# Fitting an antibody Fv to soluble interferon alpha/beta receptor OPG204

The landmark of this site is a loop phenylalanine that comes directly after a proline and a pair of aspartates. It belongs to the target, soluble interferon alpha/beta receptor OPG204 from Salmonidae, and the binder facing it is an antibody Fv.

Target sequence: MKLTISLTDNTEVPSPRIIQPIRSRIGAVLGKRLVIDCKADPGLPDDFTLVYWLVNGTFPEVAYTDGRVSETEESVSEDGRVIQRSLVFKSVTAEDFRSTFTCVINSPAGLDQRTVTLMANHKAIFPPLSPTPNTKPRREQ

Starting design: VH: QVQLVQSGAEVKKPGSSVKVSCKASGYTFTKYSISWVRQAPGQGLEWIGGIRPRDGTTNYNAKFQGRVTITVDKSTTTAYMELSSLRSEDTAVYFCARIWKTKFNKYFDVWGQGTTVTVSS VL: DIQMTQSPSSLSASVGDRVTITCKASQSILPMLAWYQQKPGKAPKFLIYAASRLESGVPDRFSGSGSGTDFTLTISSLQPEDFATYFCQQTYLYPLTFGQGTKLEIK

Here is the predicted structure of the unmutated complex.
Amino acid sequence: MKLTISLTDNTEVPSPRIIQPIRSRIGAVLGKRLVIDCKADPGLPDDFTLVYWLVNGTFPEVAYTDGRVSETEESVSEDGRVIQRSLVFKSVTAEDFRSTFTCVINSPAGLDQRTVTLMANHKAIFPPLSPTPNTKPRREQ
Amino acid sequence: QVQLVQSGAEVKKPGSSVKVSCKASGYTFTKYSISWVRQAPGQGLEWIGGIRPRDGTTNYNAKFQGRVTITVDKSTTTAYMELSSLRSEDTAVYFCARIWKTKFNKYFDVWGQGTTVTVSS
Amino acid sequence: DIQMTQSPSSLSASVGDRVTITCKASQSILPMLAWYQQKPGKAPKFLIYAASRLESGVPDRFSGSGSGTDFTLTISSLQPEDFATYFCQQTYLYPLTFGQGTKLEIK
């Protein structure tokens, strides 16, 4: 059954929620690549929902002008129930262990967020690096 | 080229309704949401609401709740805004605008030419 | 609702002048701010997104800055076509809201 939701009906819509990351601390290895997935349930499957990362309260593009830490493009599951955007470190630095990383989902129905920090891990297994993140938005012109 | 072309000016009496159309061309209609924004004479811009064409999901400014209906017709790539129970303060130019969603913001990157709606006795 | 307050409401300037328009949000909106230009009888024109990023085709004499609550639009050397009304807009939370506008007039 396909659910179509109109916000004008004053029907309560499910609040958005962060599914991942699950843990508040993420293992990382100095000098190595790291990917932190943010996966979220938007509650309302619409184009008005944003998923993004903050680093110490600012956007990664502001905090890391050299692009060492960046975000992937947003992806949406086939059923629209999972939105994903990952934070990608080309290499982890000592300063990263003193930083906080917050995934945010912001939708018409509300906001949820989850903050993680890095912890030193002697050995970690990471997923393969995604295609180069595009820091400039795209649209049809 | 990307264009939004709106229907012509309307003169309406208080208590009636108006339906303004916004024909989109030059892009994939279902990829971008459409919003409606109005501007009363000599005043600023006011967001009315928006719609996602793919599935008809709407979001309205509470100020217009119960009086506005935004719809789309995907086969004609046209959005509509209907405002009911018109009052003199609804006299304004009504714009449709395409929403370009980025990870930072939602922006109105392409605007229709505007439709003047005059509500007078 | 997030209120956006622009200063000044109007401004007179000459071709070649440098002008600065400010926009203040009632709460932090990060850099989730856009600027638009509107000429009389016309629809607004999209200028700047993410507070500081120029839309394609916008002359580089336009620049934007700010984060949090305080934002500025600067035109470094006014041209005749720049006399218009300028609006800021936040898209951080619904409802989407605009500043009241700054009218830039020829002196």
């Amino acid at each position: 059954m396909k659910l179509t939701i109109s916000l004008t009906d004053n029907t309560e819509v499910p609040s958005p929620r962060i599914i991942q990351p699950i843990r508040s601390r993420i293992g990382a290895v100095l000098g190595k690549r790291l990917v932190i997935d943010c996966k979220a349930d938007p509650g309302l499957p619409d184009d008005f929902t944003l998923v993004y990362w903050l680093v110490n309260g600012t956007f990664p593009e502001v905090a890391y002008t050299d692009g060492r830490v960046s975000e992937t493009e947003e992806s949406v599951s086939e059923d629209g129930r999972v939105i994903q955007r990952s934070l990608v470190f080309k290499s982890v630095t000592a300063e990263d262990f003193r930083s906080t990383f917050t995934c945010v989902i912001n939708s018409p129905a509300g906001l949820d967020q989850r903050t993680v920090t890095l912890m030193a891990n002697h050995k970690a297994i990471f997923p393969p690096l995604s295609p180069t993140p595009n820091t400039k938005p795209r649209r049809e012109q | 080229q990307v264009q939004l072309v709106q229907s012509g000016a309307e003169v309406k009496k208080p208590g009636s309704s108006v339906k303004v159309s916004c024909k989109a061309s030059g892009y994939t209609f279902t990829k971008y949401s459409i919003s409606w924004v109005r501007q009363a004479p000599g005043q600023g811009l006011e967001w009315i609401g928006g719609i996602r064409p793919r599935d008809g999901t709407t979001n309205y400014n509470a100020k217009f709740q119960g009086r506005v209906t935004i719809t789309v017709d995907k086969s004609t790539t046209t959005a509509y805004m209907e405002l009911s129970s018109l009052r003199s303060e609804d006299t304004a130019v009504y714009f449709c605008a395409r929403i370009w969603k980025t990870k930072f913001n939602k922006y109105f990157d392409v605007w229709g030419q505007g439709t003047t709606v005059t509500v007078s006795s | 609702d997030i209120q956006m307050t622009q200063s000044p409401s109007s401004l007179s300037a000459s071709v070649g002048d440098r002008v600065t328009i400010t926009c203040k949000a009632s709460q932090s909106i990060l850099p989730m701010l856009a600027w638009y230009q509107q000429k009389p009888g016309k629809a607004p024109k999209f200028l700047i997104y993410a507070a500081s990023r120029l839309e394609s085709g916008v002359p580089d004499r336009f620049s934007g800055s700010g984060s949090g609550t305080d934002f500025t639009l600067t035109i470094s050397s006014l041209q005749p076509e720049d006399f218009a009304t300028y609006f800021c807009q936040q898209t951080y939370l619904y409802p989407l809201t605009f500043g009241q506008g700054t009218k830039l007039e020829i002196k």

Every structure and binding change described here is a computational prediction, with no experimental observation behind it. Residues are numbered sequentially along each chain, without an antibody numbering scheme. Each variant is built on and compared with the working design, meaning the best one up to that point.

## The target's C-terminal tail and CDR-H3

The first edit is heavy-chain Y32F, in CDR-H1. The tyrosine lies against target R139 and E140 and hydrogen-bonds to the E140 backbone. Carrying Y32F, the binder is predicted to match the working design. The phenylalanine gives up those contacts and only grazes target D47, which suggests that this hold on the tail is worth little. Y32 stays.

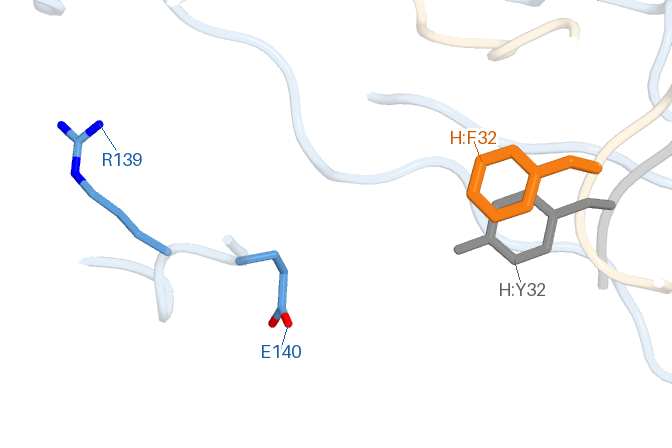
Heavy-chain Y32F beside target R139 and E140, with the old side chain in gray, the new one in orange and target residues in blue. In every panel, a dashed line is a polar contact in that particular model; the text follows the consensus of the predictions, so the two can differ.

Heavy-chain W100D replaces a CDR-H3 tryptophan that rests on target P137 and R139 and hydrogen-bonds to the R138 backbone. With this edit, binding would probably be compromised, so W100 stays. The model cannot place the variant reliably, leaving no new contacts to interpret. A small acid may fail to supply bulk that supports either the interface or CDR-H3 itself.

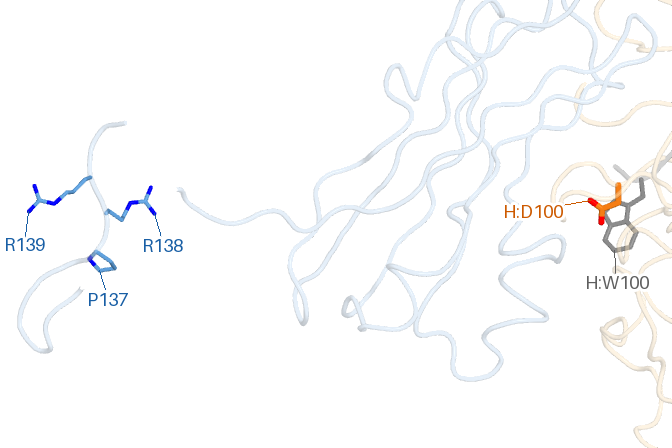
Heavy-chain W100D with target P137, R138 and R139.

Light-chain E55Q neutralizes a CDR-L2 glutamate that forms a salt bridge with target R139. For this variant, predicted binding is essentially unchanged, and the edit is set aside. The glutamine finds no lasting partner on the target. A salt bridge to a potentially mobile tail may do little more than repay the cost of ordering it and displacing water.

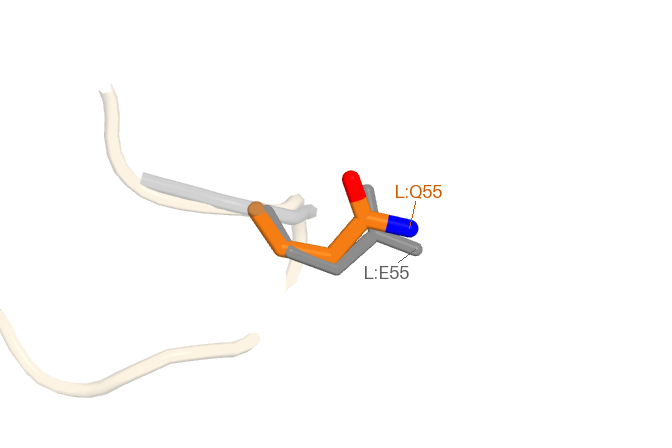
Light-chain E55Q, with the old binder laid onto the new pose and no target residue near enough to draw.

Heavy-chain K101H alters a well-connected CDR-H3 residue. The lysine hydrogen-bonds to the backbone of target D47 and T49, leans on L50 and pairs with E74. K101H yields a binder expected to grip less firmly than the working design, so the lysine remains. No dependable pose emerges, but histidine is shorter and mostly neutral, plausibly a poor fit among carbonyls and carboxylates.

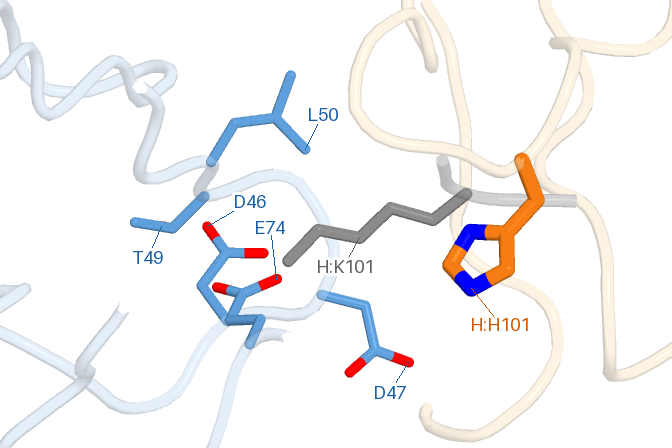
Heavy-chain K101H among target D46, D47, T49, L50 and E74.

Light-chain Y49F removes the hydroxyl from a framework tyrosine that just brushes target P137. The resulting binder is modelled as level with the working design and is not carried forward. The phenylalanine makes no persistent target contact, so there seems to be little here to lose.

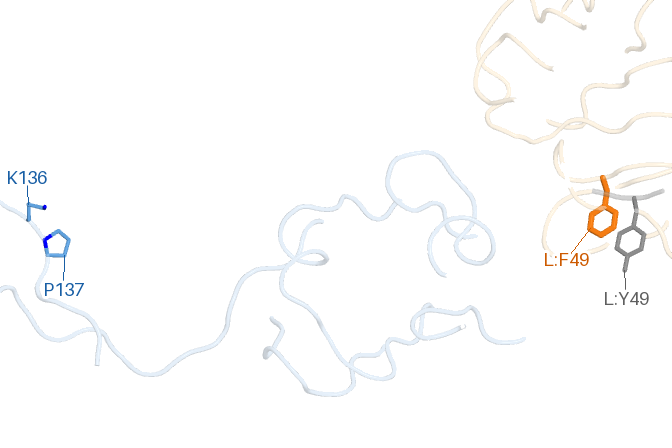
Light-chain Y49F near target K136 and P137.

## The patches around target F59 and F48

Light-chain P31I changes a CDR-L1 proline that sits against target F59. With isoleucine there, predicted binding improves, and P31I enters the working design. The partner is still F59, so the contacts alone do not explain the gain. A branched aliphatic side chain may cover the ring better, or removing proline may let the loop settle more comfortably.

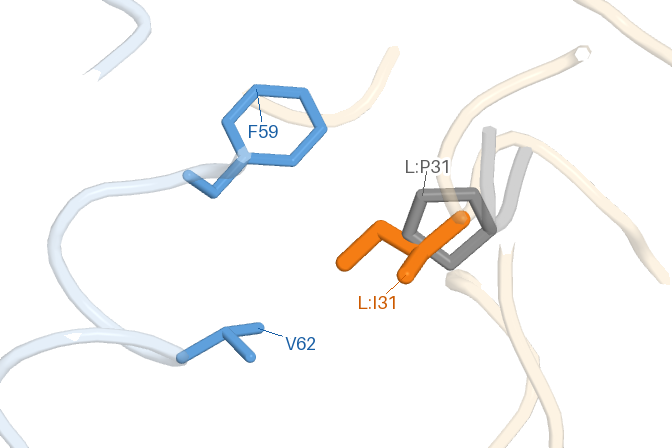
Light-chain P31I with target F59 and V62.

Heavy-chain N59E puts a charge on a CDR-H2 position that touches target F48 and P108. For this variant, computed binding deteriorates, and N59 is retained. The glutamate keeps the same neighbors, while heavy-chain V2, Y27 and T28 pick up contacts with the target's tail. The likely cost is a carboxylate held against a nonpolar surface, which the tail contacts apparently cannot offset.

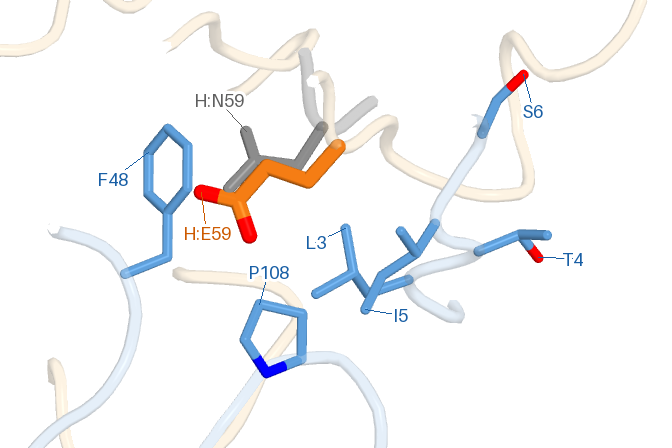
Heavy-chain N59E with target F48, P108 and the stretch from L3 to S6.

Light-chain L30Y enlarges a CDR-L1 leucine nestled against target L54 and F59. It yields a binder predicted to grip far less firmly, so the leucine stays. Without a trustworthy pose the cause is uncertain, but a long, rigid ring with a polar tip may not fit where leucine does.

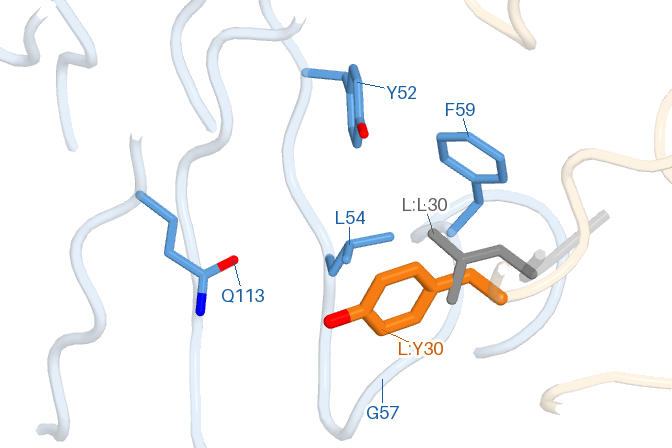
Light-chain L30Y with target Y52, L54, G57, F59 and Q113.

## The target's glutamates and its P45 to F48 loop

Heavy-chain K103Y replaces a CDR-H3 lysine that lies along target E61 and forms a salt bridge with it. Carrying K103Y, the binder is predicted to equal the working design, which keeps its lysine. The tyrosine hydrogen-bonds to target E71 and rests against E71 and R85, apparently a fair trade for the lost charge pair.

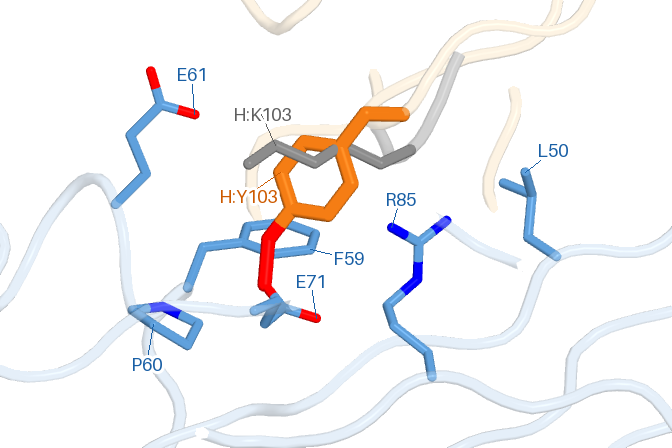
Heavy-chain K103Y with target F59, E61, E71 and R85.

Heavy-chain R52S shortens a CDR-H2 arginine that stretches across target P45, D46 and D47 and hydrogen-bonds to the P45 backbone. With this edit, binding is expected to improve, and R52S is carried forward. The serine contacts target D47 and hydrogen-bonds to it, while heavy-chain K106 gains a hydrogen bond to the D47 backbone. Although an acidic loop seems a natural partner for arginine, a small donor may let it seat more snugly.

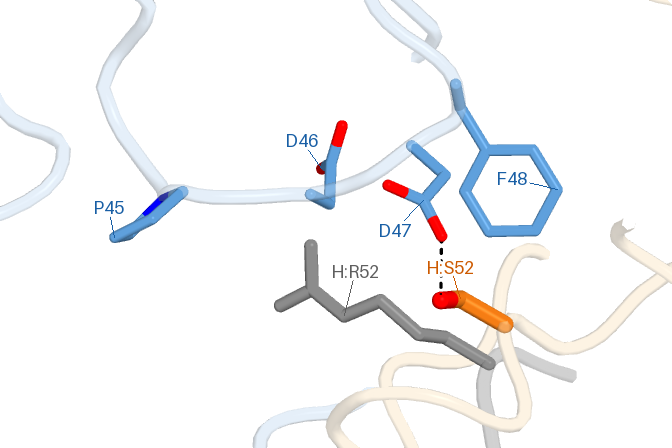
Heavy-chain R52S against target P45, D46, D47 and F48.

Light-chain Y94V trims a CDR-L3 tyrosine that lies on target S107 and P108. For this variant, modelled binding holds about steady, and Y94 stays. Valine still reaches P108, though heavy-chain K106 loses its bond to the target D47 backbone. Modest nonpolar contact seems sufficient here, and that backbone bond looks dispensable.

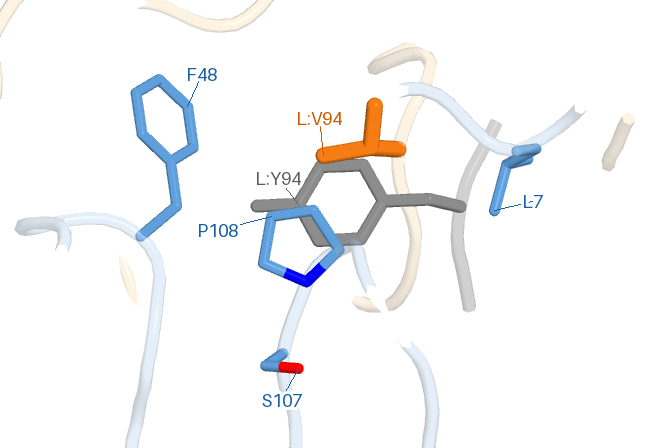
Light-chain Y94V with target L7, F48, S107 and P108.

Heavy-chain G56A/K106R edits CDR-H2 and CDR-H3 together. The glycine has no regular target partner, while the lysine touches target F48 and hydrogen-bonds to the backbone of D47 and F48. The pair yields a binder predicted to grip more firmly, and both edits join the working design.

The alanine only skims target T4. The arginine keeps the bond to the target F48 backbone, lies against L50 and hydrogen-bonds to both the backbone and side chain of N106. Nearby, heavy-chain S52 gains contact with target F48, and heavy-chain K101 loses its salt bridge to target E74. Arginine's broad guanidinium group can link separate stretches of a target, which is an appealing explanation, but neither edit is tested alone, so the credit cannot be assigned.

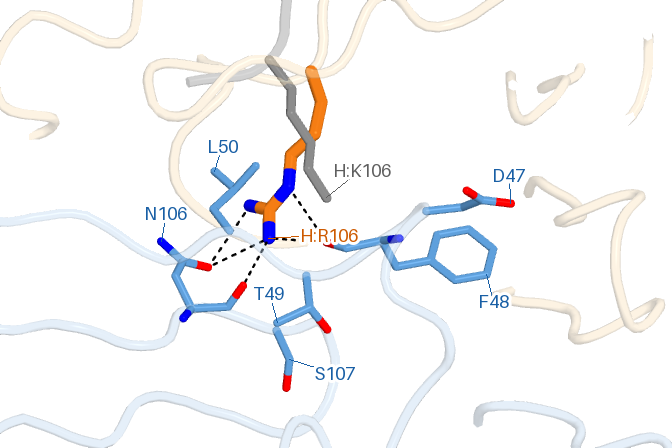
Heavy-chain K106R with target D47, F48, T49, L50, N106 and S107.

Heavy-chain D55Y swaps out a CDR-H2 aspartate that makes only glancing contact with target L3, T4 and P45. Carrying D55Y, the binder is predicted to outperform the working design and takes its place. The tyrosine settles on target P45 and D46, heavy-chain K101 regains its bridge to target E74, and heavy-chain S33 replaces S52 against target F48. The ring probably adds useful surface, and removing a negative charge beside an acidic loop may help too.

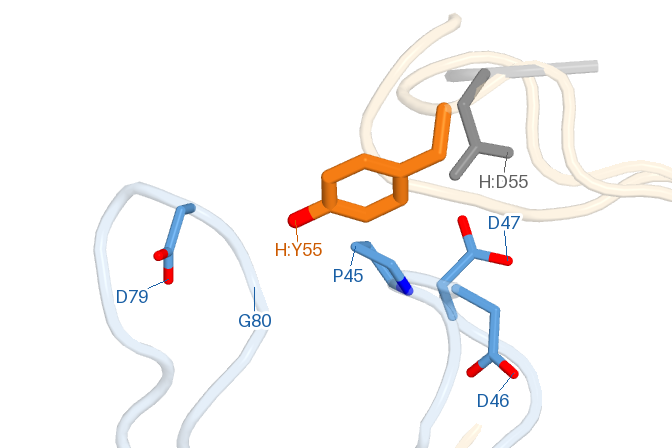
Heavy-chain D55Y with target P45, D46, D47, D79 and G80.

## Along CDR-H3 and CDR-L3

Heavy-chain K101R revisits the lysine that now touches target D47 and L50, hydrogen-bonds to the T49 backbone and pairs with E74. With arginine there, predicted binding is about the same, so K101 stays. The pose shifts, and the arginine forms a salt bridge with target D47 instead. Taken with the histidine variant, this suggests that a long, positive side chain matters more than which acid it meets.

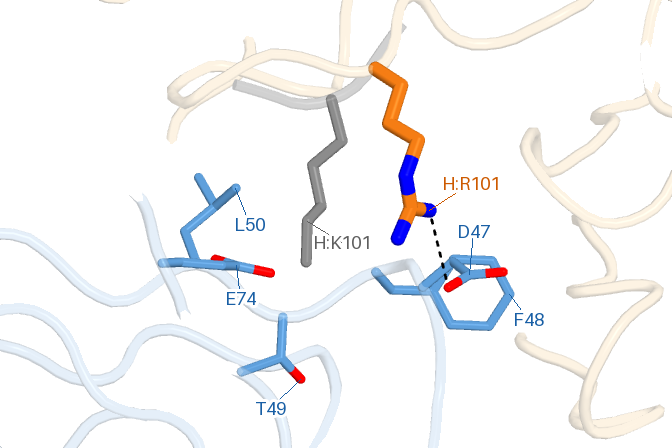
Heavy-chain K101R with target D47, F48, T49, L50 and E74.

Heavy-chain K103R changes a lysine that at this stage contacts target Y52, E71 and R85 and forms salt bridges with E61 and E71. For this variant, computed binding is effectively unchanged, and the edit is left out. The arginine keeps those bridges and adds target E73, while light-chain R53 pairs with target E61. However, the new side chain also comes close to the positive charge of target R85, which may cancel the benefit.

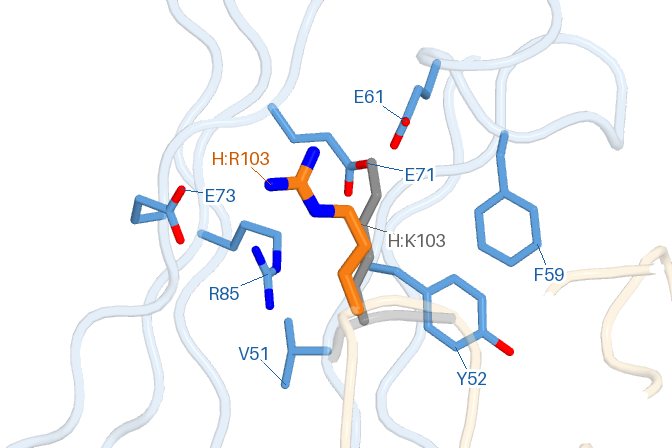
Heavy-chain K103R with target Y52, E61, E71, E73 and R85.

Heavy-chain N105G removes a CDR-H3 side chain at a position that only grazes target L50. It yields a binder expected to grip more firmly, and the edit is kept. Glycine itself hardly reaches L50, but heavy-chain S52 now meets target F48 and light-chain M32 meets target Y52. The effect is probably indirect, with less bulk or a freer backbone letting other residues close in.

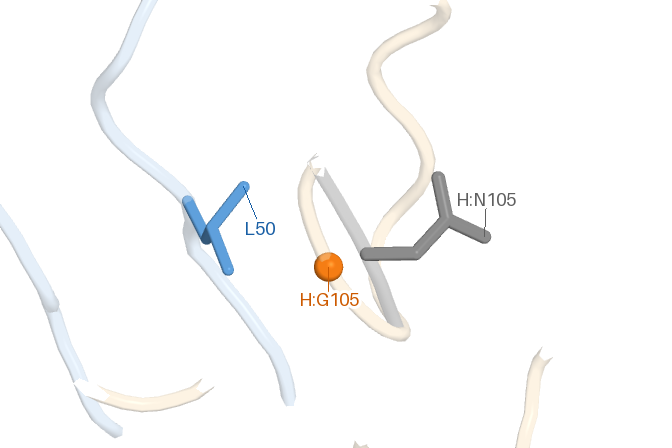
Heavy-chain N105G beside target L50.

Light-chain P95E replaces a CDR-L3 proline that has no sustained contact with the target. Carrying P95E, the binder is predicted to match the working design, so the proline stays. The glutamate finds no partner either, but the pose shifts. Heavy-chain W47, I99 and R106 come against target F48 as heavy-chain S33 and S52 leave it, and heavy-chain T57 loses its contact with target D46. These gains and losses appear to balance.

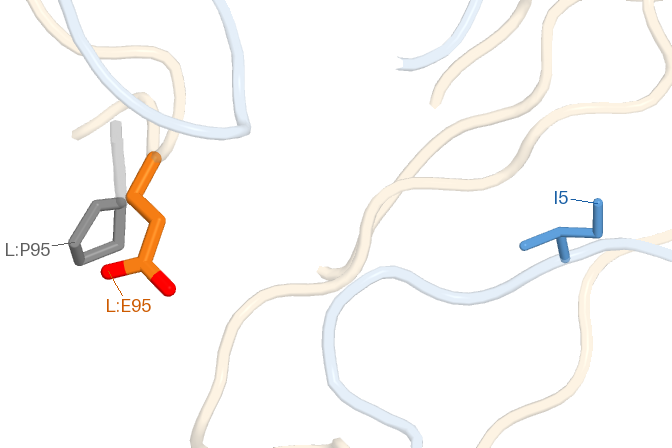
Light-chain P95E with target I5.

## The whole interface

The best design overall combines heavy-chain R52S/D55Y/G56A/N105G/K106R with light-chain P31I. It is predicted to bind far better than the start, and its interface is modelled with confidence.

Final design: VH: QVQLVQSGAEVKKPGSSVKVSCKASGYTFTKYSISWVRQAPGQGLEWIGGISPRYATTNYNAKFQGRVTITVDKSTTTAYMELSSLRSEDTAVYFCARIWKTKFGRYFDVWGQGTTVTVSS VL: DIQMTQSPSSLSASVGDRVTITCKASQSILIMLAWYQQKPGKAPKFLIYAASRLESGVPDRFSGSGSGTDFTLTISSLQPEDFATYFCQQTYLYPLTFGQGTKLEIK

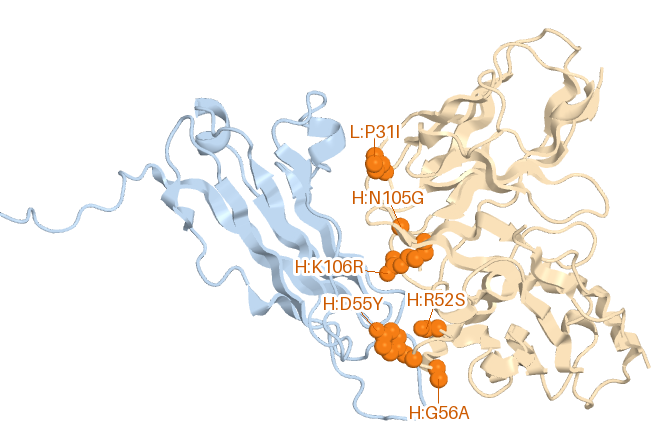
The final complex, with the target in pale blue, the binder in pale orange and side chains that differ from the start as orange spheres.

The predictions favor surrounding the target's P45 to F48 loop with uncharged CDR-H2 residues: a small hydrogen-bond donor at heavy-chain 52, an aromatic ring at 55 and a neutral amide at 59. Positive charge is better placed in CDR-H3. Heavy-chain 101 suits lysine or arginine, and arginine at heavy-chain 106, tested only alongside A56, links target F48 to N106. Glycine is favored at heavy-chain 105, while heavy-chain 103 accepts lysine, arginine or tyrosine.

Over target L54 and F59, the predictions favor aliphatic side chains, with leucine at light-chain 30 and isoleucine at light-chain 31. Polar contacts to the target's tail seem to offer little, and the final interface does without them. The choices to avoid, as modelled, are glutamate at heavy-chain 59, aspartate in place of heavy-chain W100, histidine at heavy-chain 101 and, above all, tyrosine at light-chain 30.